The target is the small ribosomal subunit protein bS6 from Nitrospirota, a component of the bacterial ribosome. Its site is largely helical and mixes charged side chains with hydrophobic ones. The binder is a 116-residue nanobody, numbered sequentially along its chain rather than by an antibody scheme.

Target sequence: MNIYESMIILNAAISDEEADTAVTRIKDLITGQGGEVLKVDVWGRRKLSYEIKKQKKGLYVLLFYKAPASTIRKLEELFKVFDTVVKYIIFRLGRKQVQNLEKAEPATETPAEQKIQG

Starting nanobody: EVKLVESGGGLVQPGGSLRLSCAASGSISSFLFMGWYRQTPGKQRDLVADISKDGSTEYGDSVKGRFTISRDNTKNTVYLQMNSLKPEDTAVYYCYGIEPFDADYWGQGTQVTVSS

Modelled complex:
Amino acid sequence: MNIYESMIILNAAISDEEADTAVTRIKDLITGQGGEVLKVDVWGRRKLSYEIKKQKKGLYVLLFYKAPASTIRKLEELFKVFDTVVKYIIFRLGRKQVQNLEKAEPATETPAEQKIQG
Amino acid sequence: EVKLVESGGGLVQPGGSLRLSCAASGSISSFLFMGWYRQTPGKQRDLVADISKDGSTEYGDSVKGRFTISRDNTKNTVYLQMNSLKPEDTAVYYCYGIEPFDADYWGQGTQVTVSS
């Protein structure tokens, strides 16, 4: 079991209900594979640093979860078929980051500077 | 609604082989992944094998090299060929499917027992 952090950027034009449906499916995939969702943090609609698929805004959702490593391959395939997912990034958290997450109330502003797969 | 039904379980001697089948009641062409988990009493379920829509496979460490998964979309069926079976392989084997927009699908399980 590893701990992961995922930033998912959804199409800003979708409704809150559509966003909730997408997030719920992602959470259900994680739990179905034997994982556990630790936190969901919806950052809201924000400007993208550059235009993606003719979009200048995205709906940012941050997830923290515990899962077997095999779950990541499944999540990536799900994101590829979700038309509402504009971009995503998945980080594996280290031991120190996990300890900090467990102790602190989350107020994460920005994930680590990493290339976004899409 | 798609339902998954496992078959091919049973009792076999160590070193023997079994072939599990997981038949779907409808099309599996939209499934991103189909595969098998197994569970022994009092333990968490373990990934045995899965196969993606494009045919890529993954195996649990304890079965790698002994088990082979395959997928036939025209028959809506997934197969698990289990060779060189060991007593440690004794478990209930569950078929599962992952679709993009619906909840995951799970079969009811089939018992595999490896005993001399």

The structures described here, and every verdict on whether a mutation strengthens, weakens or maintains binding, come from computation and not from experiment.

On the target, R25, D28, L29, G32 and Q33 form one helical stretch of the site, and S70, R73, K74, E77, L78 and V81 form another. M1 and F82 lie in loops. The starting nanobody lays CDR1 against the second stretch, meets R73 and K74 with CDR2, and extends CDR3 across K74, V81, F82 and R25. Its framework residue Y37 hydrogen-bonds to target Q33. Each variant is compared with its parent, the best design up to that point.

## Variant 1

D104->N, in CDR3, is predicted to impair binding. The parent's aspartate forms a salt bridge with target R25. Asparagine has nearly the same shape but no charge, and the variant yields no reliable binding pose, which suggests that the charge pairing matters.

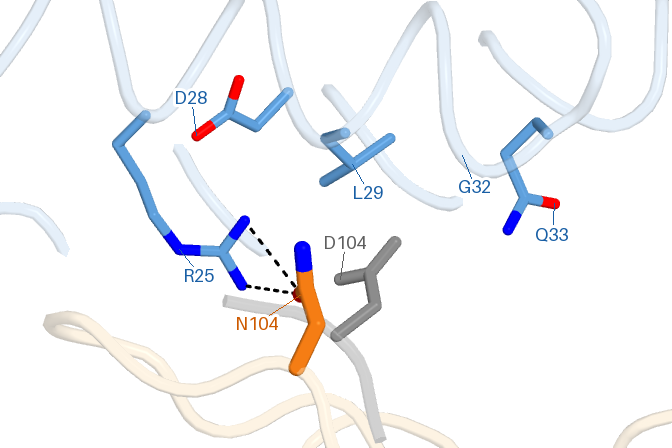
D104->N beside target R25, D28 and L29, with the old side chain in gray, the new one in orange and target residues in blue. Here and below, any dashes link polar atoms that lie close in one sampled model; some don't hold up in repeat predictions, and the text doesn't count them.

## Variant 2

D104->G ranks far lower than the parent. Glycine removes the side chain that pairs with target R25, and again the nanobody cannot be placed with confidence. The larger drop may reflect a floppier loop on top of the missing charge.

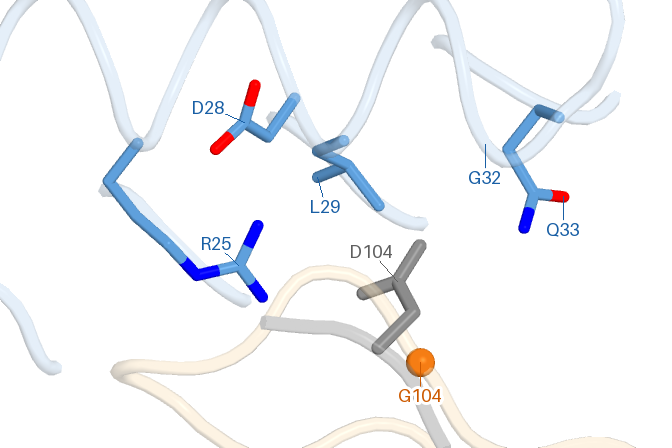
D104->G near target R25, D28, L29 and Q33.

## Variant 3

D50->W + S56->E + F101->V is predicted to be very damaging. In the parent's CDR2, D50 forms salt bridges with target R73 and K74, and S56 hydrogen-bonds to R73. In CDR3, F101 rests against target F82. No dependable pose emerges. A bulky tryptophan in place of an acid between basic residues is a plausible cause, but the three effects cannot be separated.

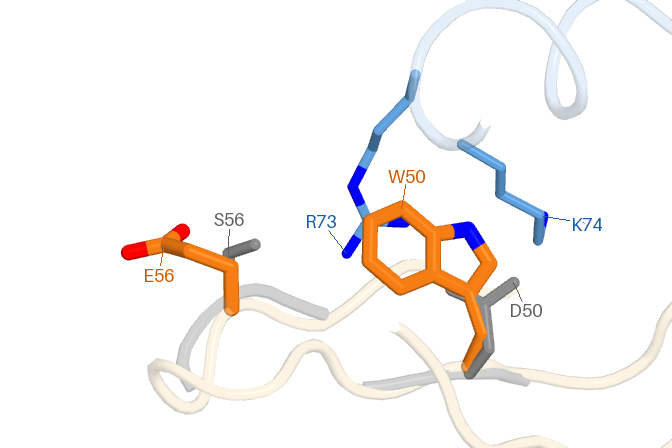
D50->W + S56->E with target R73 and K74, the variant overlaid on the parent's pose.

## Variant 4

Y96->N, at the base of CDR3, is predicted to be helpful. The tyrosine lies against target K74, whereas the asparagine only grazes Q33. Elsewhere on the nanobody, Y37 gains a hydrogen bond to K74 and D50 now packs against that lysine. Removing the ring seems to let K74 settle among polar partners. This variant becomes the parent.

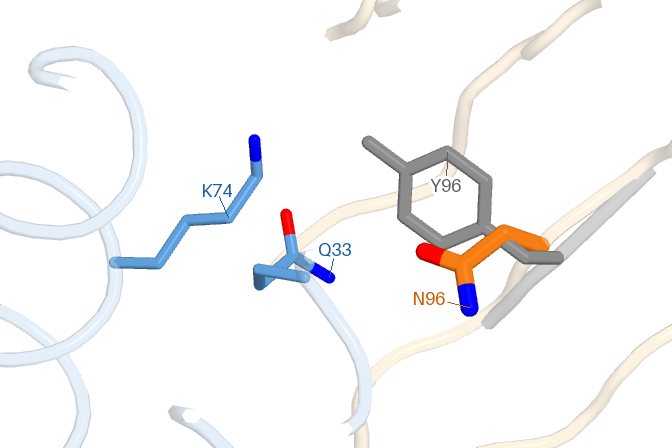
Y96->N with target Q33 and K74.

## Variant 5

F33->Q + S56->W + F101->E ranks lower, and the nanobody adopts a different pose. In the parent, F33 of CDR1 lies across target R73, K74 and E77, S56 bonds to R73, and F101 touches F82.

In the new arrangement, the nanobody's Q33 sits against target F91 and R92 and hydrogen-bonds to the R92 backbone. W56 meets target M7, I89 and F91, while E101 contacts S70 and pairs with R73. These contacts are chemically sensible, but they belong to another binding mode and do not refine the existing one.

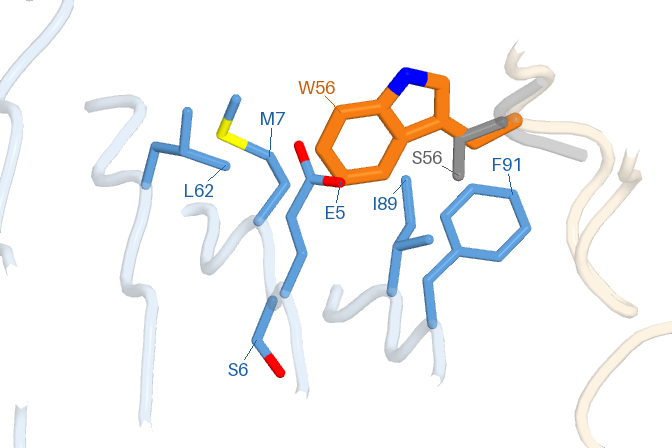
S56->W near target M7, I89 and F91, with the old binder overlaid on the new pose.

## Variant 6

A103->G, in CDR3, is predicted to improve binding. The alanine has no consistent contact with the target, and the glycine merely brushes R25. Neighboring D102 even loses its backbone hydrogen bond to R25, so the contacts do not explain the gain. Glycine may let the loop turn with less strain. The mutation is carried forward with Y96->N.

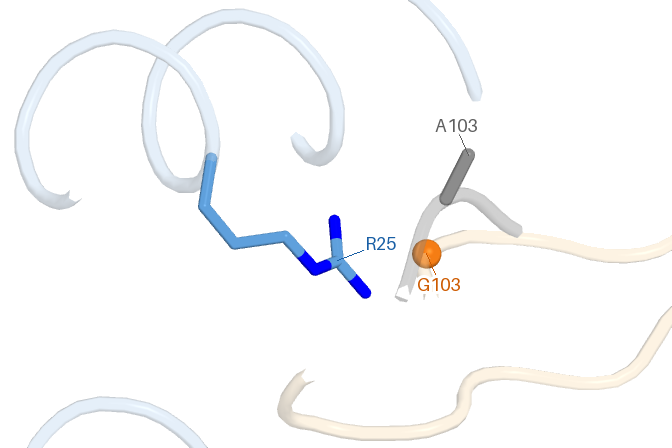
A103->G next to target R25.

## Variant 7

S56->W + N96->S + I98->A is predicted to be strongly harmful. In the parent, S56 bonds to target R73, N96 lightly touches Q33, and I98 in CDR3 packs against both L29 and K74. The variant has no credible pose. Alanine could leave a gap between the helical stretches and tryptophan could crowd R73, but no mutation is tested alone here.

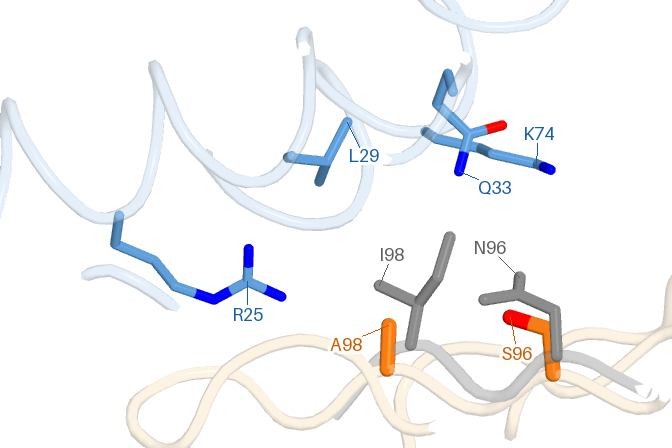
I98->A + N96->S among target R25, L29, Q33 and K74.

## Variant 8

P100->V, in CDR3, ranks much lower. Valine keeps the proline's backbone hydrogen bond to target R25 and its packing against V81, and adds contact with F82. The contacts therefore do not account for the loss. Proline restricts the backbone, so its value may lie in holding the loop in shape.

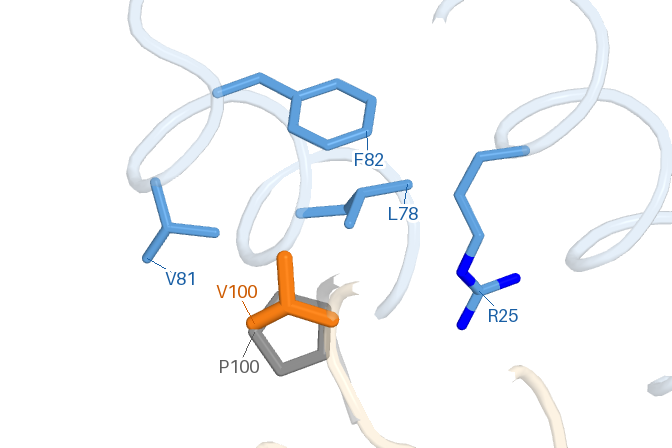
P100->V with target R25, L78, V81 and F82.

## Variant 9

S52->M + S56->T + D104->E is predicted to impair binding severely. In the parent's CDR2, S52 skims target R73 and S56 hydrogen-bonds to it, while D104 pairs with R25. No trustworthy pose is found. Glutamate keeps the charge but carries it farther out, and both serine replacements add bulk near R73. Any of these could be responsible.

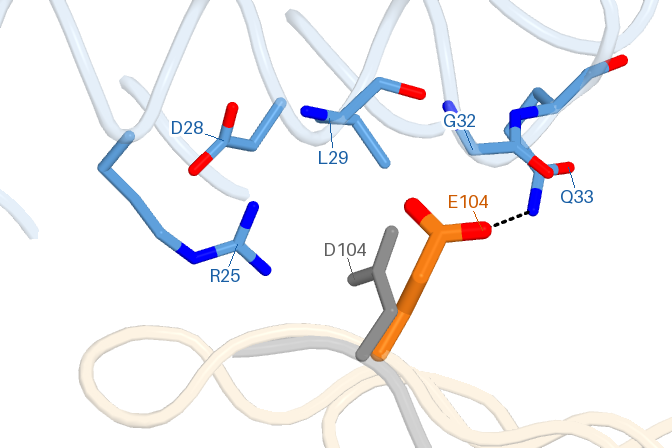
D104->E near target R25, D28, L29 and Q33.

## Variant 10

F33->S is predicted to be highly damaging. The phenyl ring covers target R73, K74 and E77, whereas serine hardly reaches K74. The nanobody's D50 also stops packing against K74, and S56 loses its backbone hydrogen bond to R73. The ring probably rests on the hydrocarbon portions of these long charged side chains and steadies them for their polar partners.

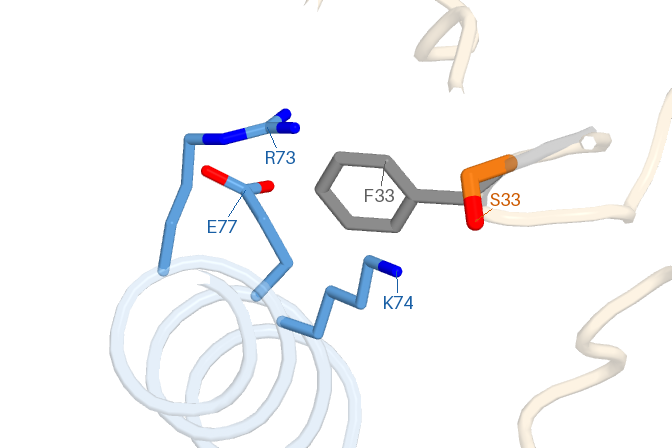
F33->S facing target R73, K74 and E77.

## Variant 11

F33->W also ranks far lower. The parent's ring fits against target R73, K74 and E77, but with tryptophan no convincing pose forms. Aromatic character alone does not appear to suffice, and the larger ring may not fit the space.

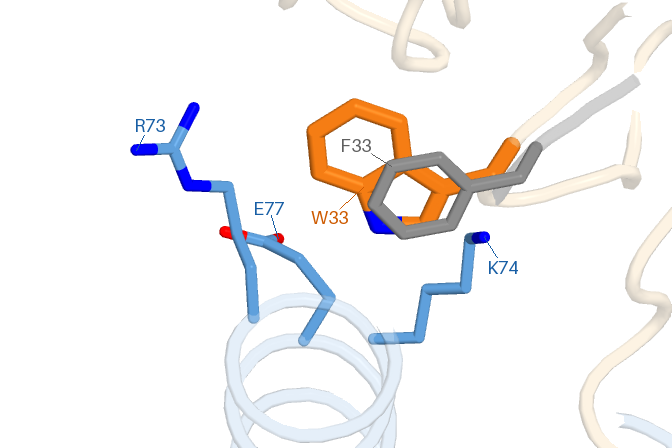
F33->W facing target R73, K74 and E77.

## Variant 12

L32->I + M34->T + D102->R is predicted to be advantageous. In CDR1, L32 packs against target E77, L78 and V81, and isoleucine keeps E77 and L78 but gives up V81. Position 34 in CDR1 and position 102 in CDR3 make no persistent target contact before or after.

No new contact explains the gain. An effect on loop shape or overall charge is possible, and the credit belongs to the set as a whole. All three mutations pass into the new parent.

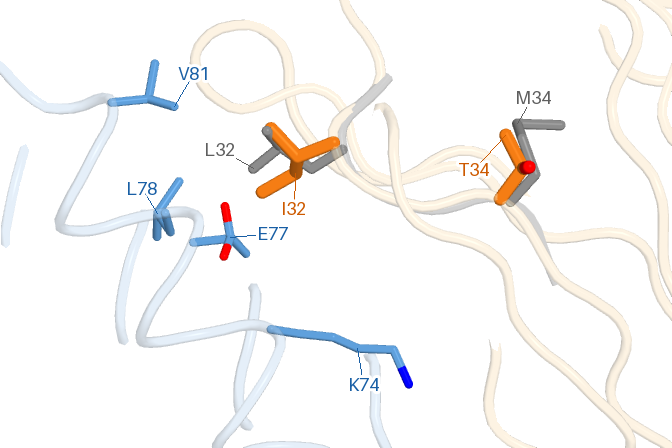
L32->I + M34->T with target K74, E77, L78 and V81.

## Variant 13

I98->V ranks far below the parent. Isoleucine spans target L29 and K74, whereas valine, one carbon shorter, touches only L29. The nanobody's D50 loses its packing against K74 as well. Reaching both helical stretches seems to be part of what this position must do.

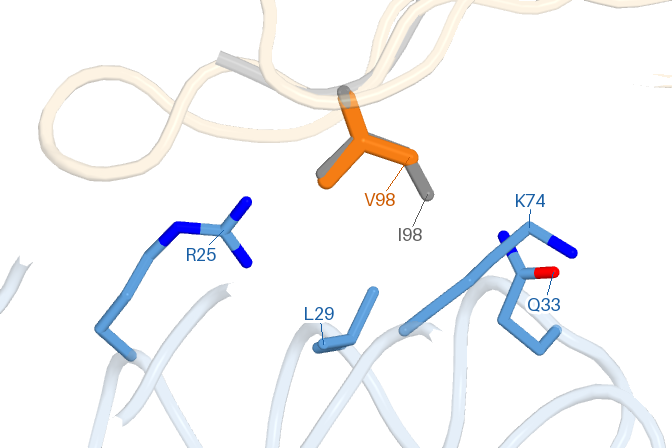
I98->V among target R25, L29, Q33 and K74.

## Variant 14

E58->P, in CDR2, is predicted to be harmful. The glutamate lies against target S70 and forms a salt bridge with R73. Proline touches R73 but cannot pair with its charge, and nearby S56 loses its backbone hydrogen bond to the same arginine. Both the missing charge and a distorted backbone may contribute.

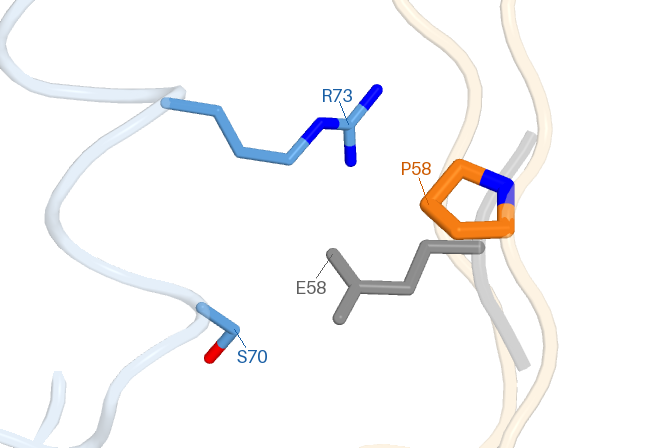
E58->P beside target S70 and R73.

## Variant 15

F33->L + N96->Q + P100->H is predicted to impair binding greatly, and no pose is well supported. The parent's F33 covers target R73, K74 and E77, its N96 grazes Q33, and its P100 contacts R25 and V81. Positions 33 and 100 have each been sensitive to single mutations, so either is a suspect. The effect of the longer amide at 96 is unknown.

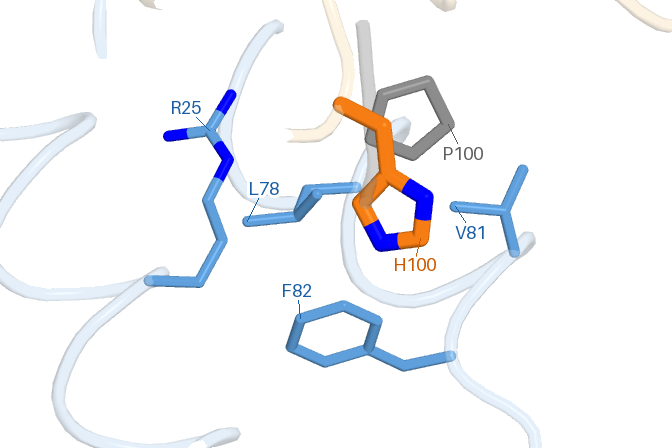
P100->H with target R25, L78, V81 and F82.

## Variant 16

S56->T + I98->L + G103->S ranks much lower. Threonine preserves the backbone hydrogen bond to target R73, and leucine still packs against L29 and K74. Serine at 103 loses the glancing contact with R25, while the nanobody's R102 gains a backbone hydrogen bond to it.

Such small contact changes do not explain so large a drop. Lost backbone freedom at 103 or altered branching at 56 or 98 could be involved.

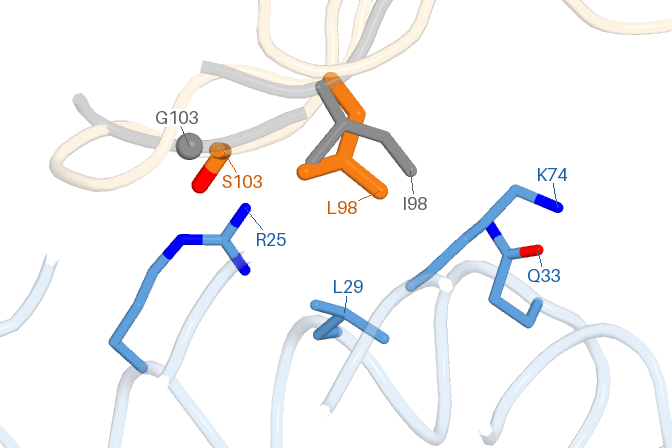
I98->L + G103->S among target R25, L29, Q33 and K74.

## Variant 17

F33->L, on its own, is predicted to be very damaging. Leucine still touches target R73, K74 and E77, but the surrounding network shifts. The nanobody's D50 loses its salt bridge and packing with K74, and Y37 loses its hydrogen bond to target Q33.

New packing of I32 against V81, Y37 against K74 and D50 against R73 does not make up the difference. Together with the serine and tryptophan results, this suggests that the site needs a flat ring of phenylalanine's size.

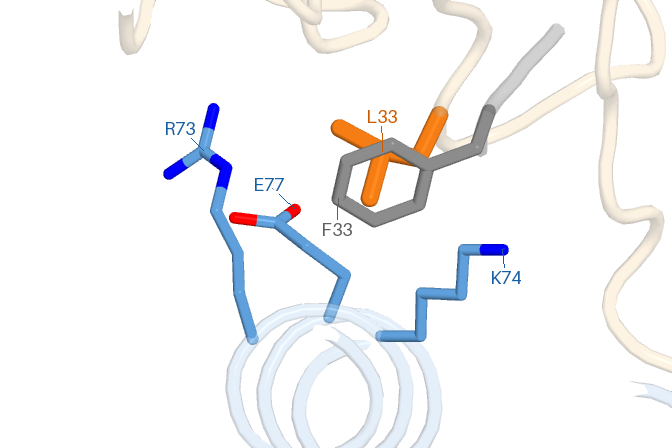
F33->L facing target R73, K74 and E77.

## The resulting design

The best design overall is variant 12, which carries L32->I + M34->T + Y96->N + D102->R + A103->G. It ranks far higher than the starting nanobody, and its interface is predicted with confidence.

Final nanobody: EVKLVESGGGLVQPGGSLRLSCAASGSISSFIFTGWYRQTPGKQRDLVADISKDGSTEYGDSVKGRFTISRDNTKNTVYLQMNSLKPEDTAVYYCNGIEPFRGDYWGQGTQVTVSS

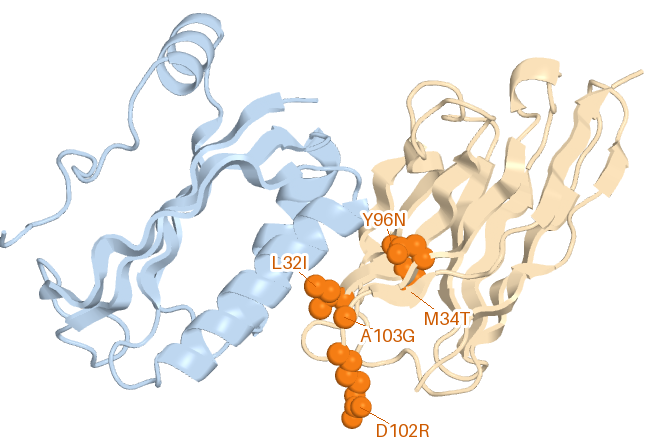
The final complex, with the target in pale blue, the nanobody in pale orange and the side chains that differ from the start as orange spheres.

## What the target wants

The predictions favor a binder organized around target R73 and K74. Phenylalanine at nanobody position 33 covers these residues and E77, and smaller, larger and nonaromatic replacements all rank far lower. Around it, the acids D50 and E58 supply salt bridges, the S56 backbone bonds to R73, and Y37 hydrogen-bonds to target Q33 and K74. A small amide at 96 is preferred to tyrosine, apparently because it leaves room for this network.

Hydrophobic side chains cover the rest of the second helical stretch and link it to the first. The nanobody's I98 bridges target L29 and K74, I32 meets E77 and L78, and P100 and F101 cover V81 and F82. Target R25 is held by the backbone of E99 and P100 and by a salt bridge with D104, and the predictions prefer glycine to alanine at 103.

The modelled results argue against removing the acid at 104, putting proline at 58, shortening I98, or replacing F33 or P100. The roles of D50, S56 and F101 are less certain, since they change only in combinations. The predicted gains come from mutations at or beside the interface that leave its main contacts in place, and even conservative swaps within those contacts can be costly.